The target is a COQ10 START domain-containing coenzyme Q-binding protein from Pseudomonadota. The site is a largely hydrophobic surface, formed by a helical stretch, a strand and nearby loops.

Target sequence: MAIHNERRKLHYSAQQLFELIAQVERYPEFLPLWHQVKVSKNEQNDSGQRVYITDQLIQVGPFYKRFRTKTILEPFHRIHIVSSDPLFRQFSIDWLFLPGKKLPGKELPGKELSNQECCQIDFKLNCEASSVFLRPVFDIALMDTARSIVSAFEDRARSIYDH

Starting sequence of the 80-residue minibinder: MSEFSREIMRIINDFVREAKRRHPHISVRELYGIAFEVAWEAGKSREAVEREAAKYPSEIERELARELARRLWKAVAENQ

The binding verdicts, like the structures they rest on, are computed rather than measured. Each candidate makes one edit to the parent sequence, meaning the best binder so far, and replaces it only by ranking higher.

## Candidate 1

Problem: Does M9L make this a better or a worse binder?

Solution: A better binder, by prediction, so the edit is carried forward. In binder helix 1, Met9 touches the target's Pro136, while leucine reaches Val137 too. Its compact, branched shape probably fits this nonpolar patch more snugly.

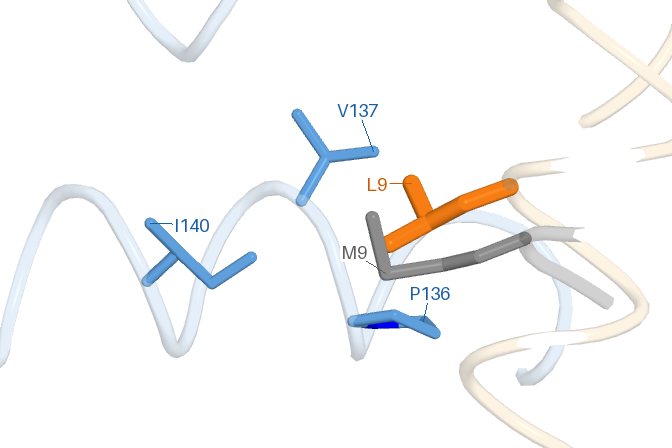
M9L, with the old side chain in gray, the new one in orange, and target residues Pro136, Val137 and Ile140 in blue. Dashes in these pictures mark polar contacts in a single prediction; the description keeps to bonds found in a majority of the models.

## Candidate 2

Problem: Verdict on M1V?

Solution: Predicted to be neutral, so the binder keeps Met1. Either side chain at this terminal loop position rests against the target's Ile140. Contacts appear elsewhere, between binder Ile12 and target Phe63 and between binder Phe36 and target Leu87, without evident benefit.

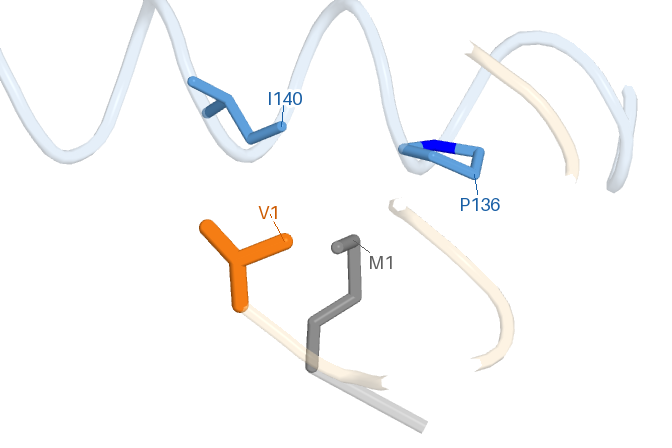
M1V beside target residues Pro136 and Ile140.

## Candidate 3

Problem: If built, would the F36W variant beat the parent sequence at binding the target?

Solution: Probably not; it is predicted to fall short, and Phe36 stays in binder helix 2. Both rings meet the target's Phe63, Lys65, Leu134 and Phe138, so the contacts do not explain the drop. The larger indole may fit less comfortably.

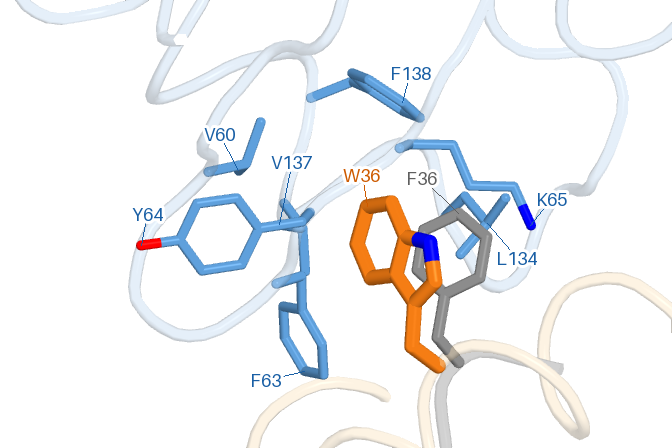
F36W among target residues including Phe63, Lys65, Leu134 and Phe138.

## Candidate 4

Problem: Does binding rise after L9F?

Solution: No, predicted binding falls. Binder Leu9, which is retained, lies against the target's Pro136 and Val137, whereas the phenylalanine variant cannot be placed reliably. A rigid ring may be too bulky here, though there are no trustworthy contacts to confirm it.

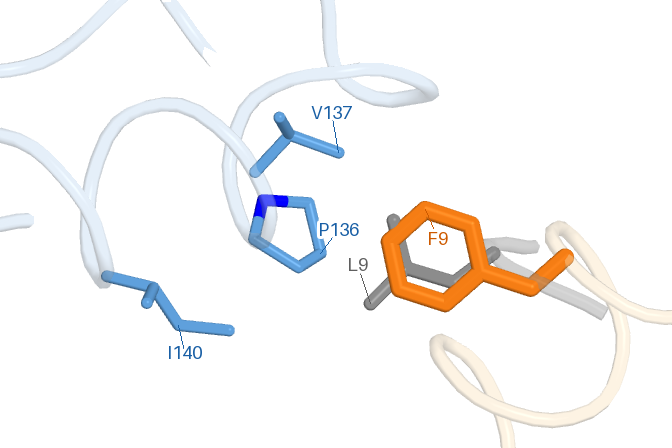
L9F with target residues Pro136, Val137 and Ile140.

## Candidate 5

Problem: Would A39E leave the binder binding any differently from the parent sequence?

Solution: Yes, far more weakly in the prediction, and the edit is dropped. Ala39, in binder helix 2, sits against the target's Leu134; with glutamate, no dependable arrangement emerges. A long, charged side chain probably suits this close, nonpolar contact poorly.

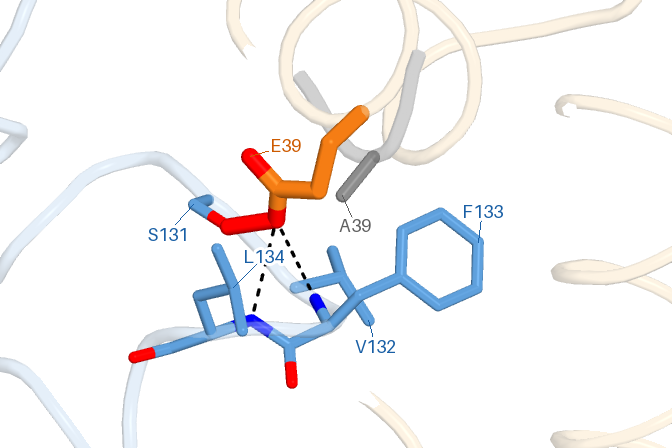
A39E near target residues Ser131, Val132, Phe133 and Leu134.

## Candidate 6

Problem: Would you expect a better or a worse binder from L9R?

Solution: A worse one, as modelled, so the binder keeps Leu9. Arginine still touches the target's Pro136 but loses leucine's contact with Val137. Its flexible chain and charged tip seem a poor substitute for a branched hydrocarbon.

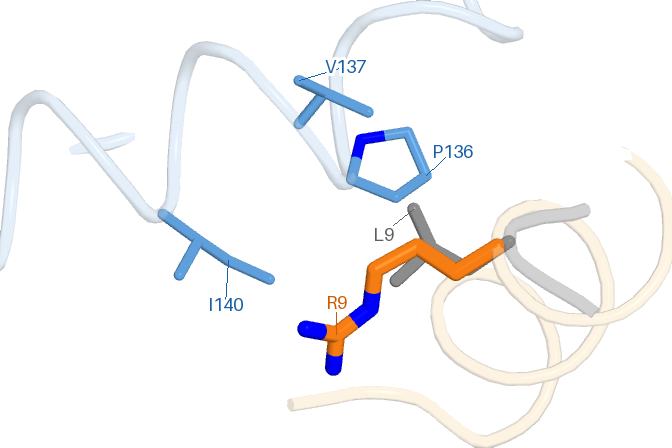
L9R alongside target residues Pro136, Val137 and Ile140.

## Candidate 7

Problem: What is the verdict on A39G?

Solution: Strongly detrimental, by prediction, so the binder keeps Ala39. Glycine removes the methyl group that meets the target's Leu134, and the binder's placement becomes uncertain. Both the lost packing and glycine's tendency to loosen a helix could contribute.

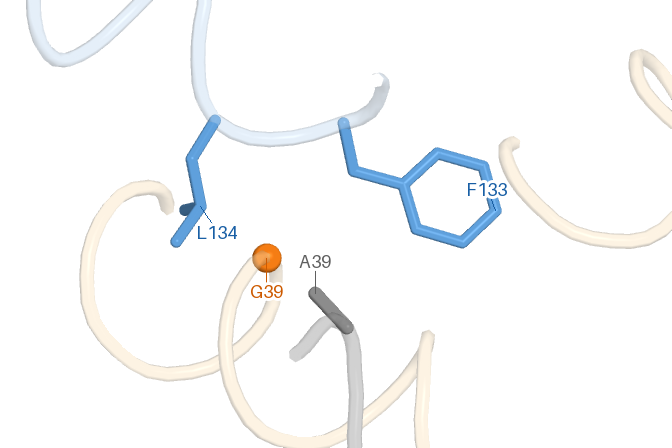
A39G next to target residues Phe133 and Leu134.

## Candidate 8

Problem: Assuming the Y32W variant were made, would it outdo the parent sequence?

Solution: Most likely, yes; predicted binding improves, and Trp32 joins the parent sequence. In binder helix 2, tyrosine and tryptophan both lie against the target's Pro62 and Phe63. The partners are unchanged, so the gain may come from the broader ring covering them more fully.

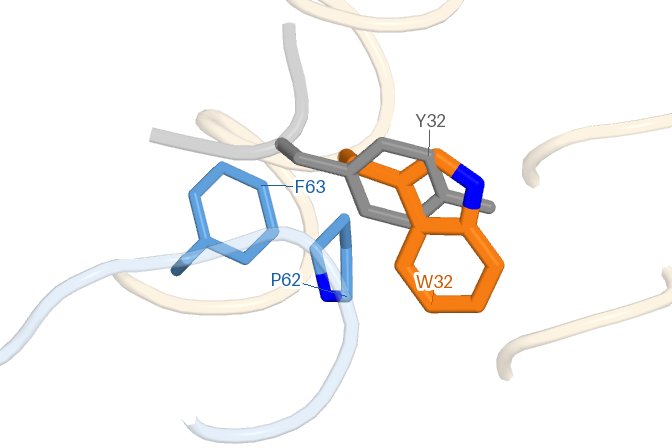
Y32W with target residues Pro62 and Phe63.

## Candidate 9

Problem: Does A39V raise binding?

Solution: No, computed binding falls sharply, and the edit is discarded. Binder Ala39 touches the target's Leu134 while its backbone hydrogen-bonds to the target's Ser131. The valine variant yields no convincing complex, suggesting that even a modest branched side chain prevents this close approach.

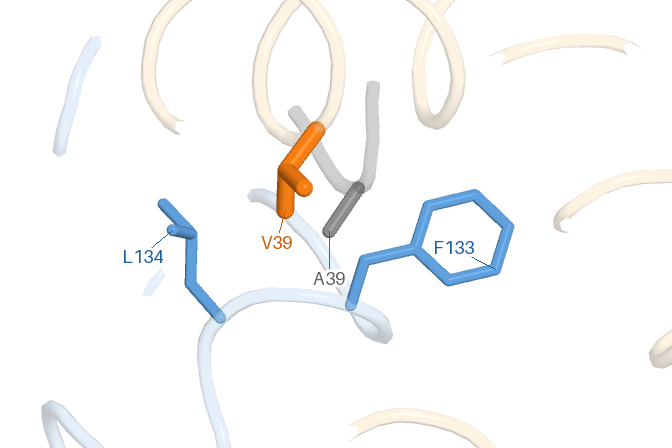
A39V beside target residues Phe133 and Leu134.

## Candidate 10

Problem: Would the R46E variant bind any differently from the parent sequence?

Solution: No, essentially no differently in the prediction, so the binder keeps Arg46. Neither residue at this helix 3 position makes lasting contact with the target, which probably explains why reversing the charge matters so little.

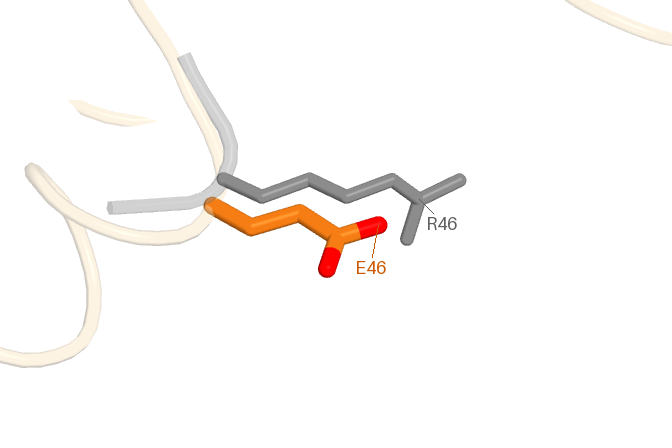
R46E, with no target residue near enough to be drawn.

## Candidate 11

Problem: Is the binder better or worse after S5L?

Solution: Far worse, as predicted, and Ser5 is retained. In binder helix 1, this serine nestles against the target's Pro136, but with leucine the binder has no reliable position. There is probably too little room between the helices for the larger side chain.

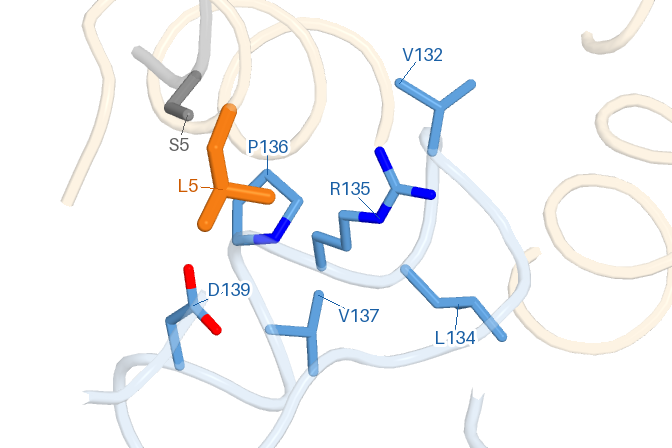
S5L laid onto the parent sequence's pose, near target residues including Arg135, Pro136 and Asp139.

## Candidate 12

Problem: Verdict on W32I?

Solution: Detrimental to predicted binding, so the binder keeps Trp32. Tryptophan spans the target's Pro62 and Phe63, while isoleucine reaches only Pro62. Together with the tyrosine comparison, this suggests that the position rewards a wide aromatic face.

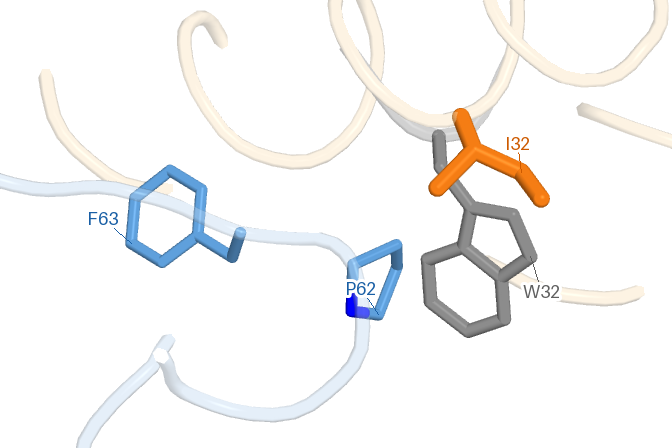
W32I alongside target residues Pro62 and Phe63.

## Candidate 13

Problem: Were the L72Y variant built, would it beat the parent sequence?

Solution: Probably not; it is expected to bind less well, and Leu72 stays in binder helix 4. Both residues touch the target's Phe133, but with tyrosine, binder Trp73 loses that same partner and binder Leu9 loses target Val137. The bigger ring may nudge the surrounding interface out of register.

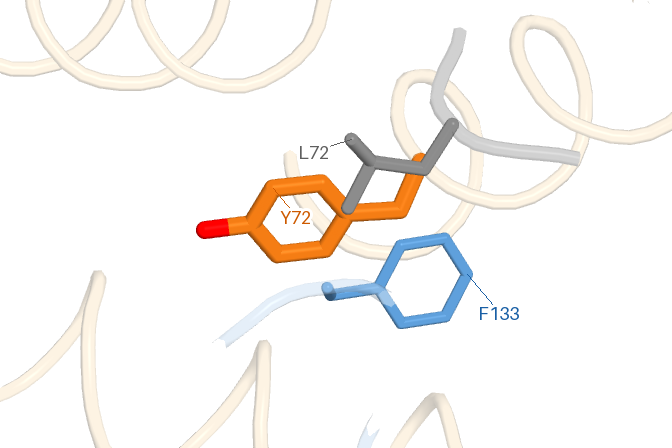
L72Y next to target residue Phe133.

## Candidate 14

Problem: Does binding go up after W40H?

Solution: Yes, predicted binding rises greatly, and the edit is carried forward. In binder helix 2, Trp40 touches the target's Pro86, Leu87, Ser130, Ser131 and Leu134; histidine keeps only Leu87 and Leu134. Elsewhere, binder Arg29 gains target Tyr64 and binder Phe36 gains target Leu87, while binder Phe4 loses target Val132. The smaller, more polar ring may relieve crowding at the target's loops and let helix 2 settle more closely.

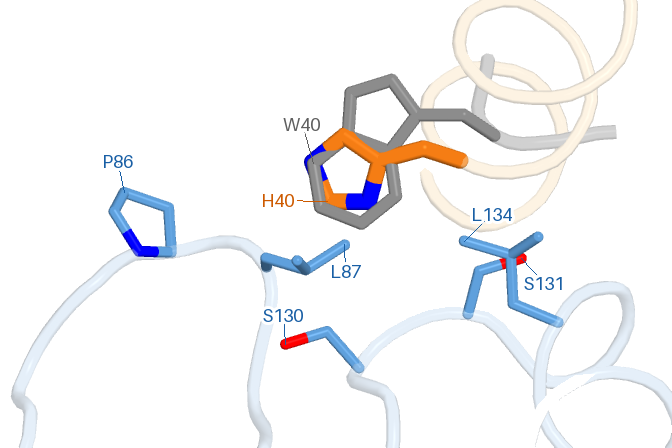
W40H among target residues Pro86, Leu87, Ser130, Ser131 and Leu134.

## Candidate 15

Problem: Would F36M change how well the parent sequence binds?

Solution: Yes, modelled binding is weaker, so the edit is dropped. Binder Phe36 contacts the target's Phe63, Lys65, Leu87, Leu134 and Phe138. Methionine holds only Phe63 of these and adds Val137, while binder Ala39 picks up target Phe133. A slender chain apparently cannot bridge this pocket as the ring does.

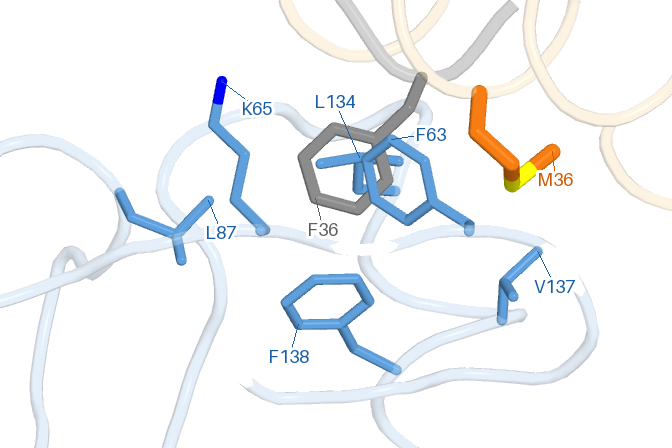
F36M with target residues including Phe63, Leu87, Leu134 and Val137.

## Candidate 16

Problem: Does F36I give a better or a worse binder?

Solution: A worse binder, by prediction, so Phe36 stays. Isoleucine preserves the contacts with the target's Phe63 and Leu134 but gives up Lys65, Leu87 and Phe138. Since tryptophan and methionine also fall short, size and shape seem to matter beyond hydrophobicity alone.

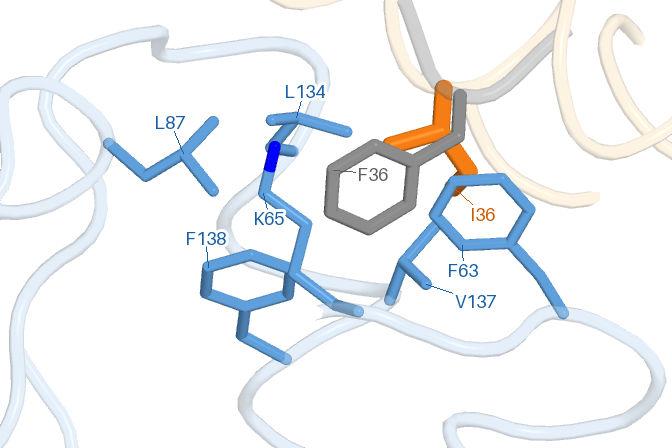
F36I amid target residues including Phe63, Lys65, Leu134 and Phe138.

## The best design

The best design carries M9L+Y32W+W40H. It ranks far above the start in predicted binding, and its interface is modelled with confidence.

Final sequence: MSEFSREILRIINDFVREAKRRHPHISVRELWGIAFEVAHEAGKSREAVEREAAKYPSEIERELARELARRLWKAVAENQ

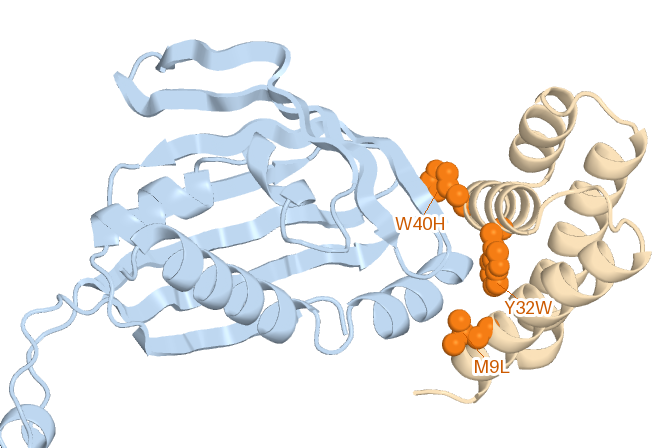
The final complex, with the target in pale blue, the binder in pale orange, and side chains that differ from the start as orange spheres.

## What this target wants

The predictions favor a mostly hydrophobic interface with carefully sized side chains. On binder helix 2, that means a broad Trp32 over the target's Pro62 and Phe63, Phe36 between the target's strand and helix, a small Ala39 against target Leu134, and a compact His40 beside target Leu87. On helix 1, they favor a small Ser5 at target Pro136 and an aliphatic Leu9 reaching target Val137.

Binder Ile8, Ala42, Leu72, Trp73 and Val76 surround the target's Phe133, and binder Glu37 forms a salt bridge with target Lys65, although only Leu72 among these is tested.

The edits most to avoid, by prediction, are leucine at binder position 5 and glycine, valine or glutamate at 39; tryptophan at 40 also ranks far below histidine. Less severe losses come with phenylalanine or arginine at 9, isoleucine at 32, tyrosine at 72, and every replacement tried at 36. Overall, the predictions favor the side chain that appears to fit its space, even when a larger one touches more of the target.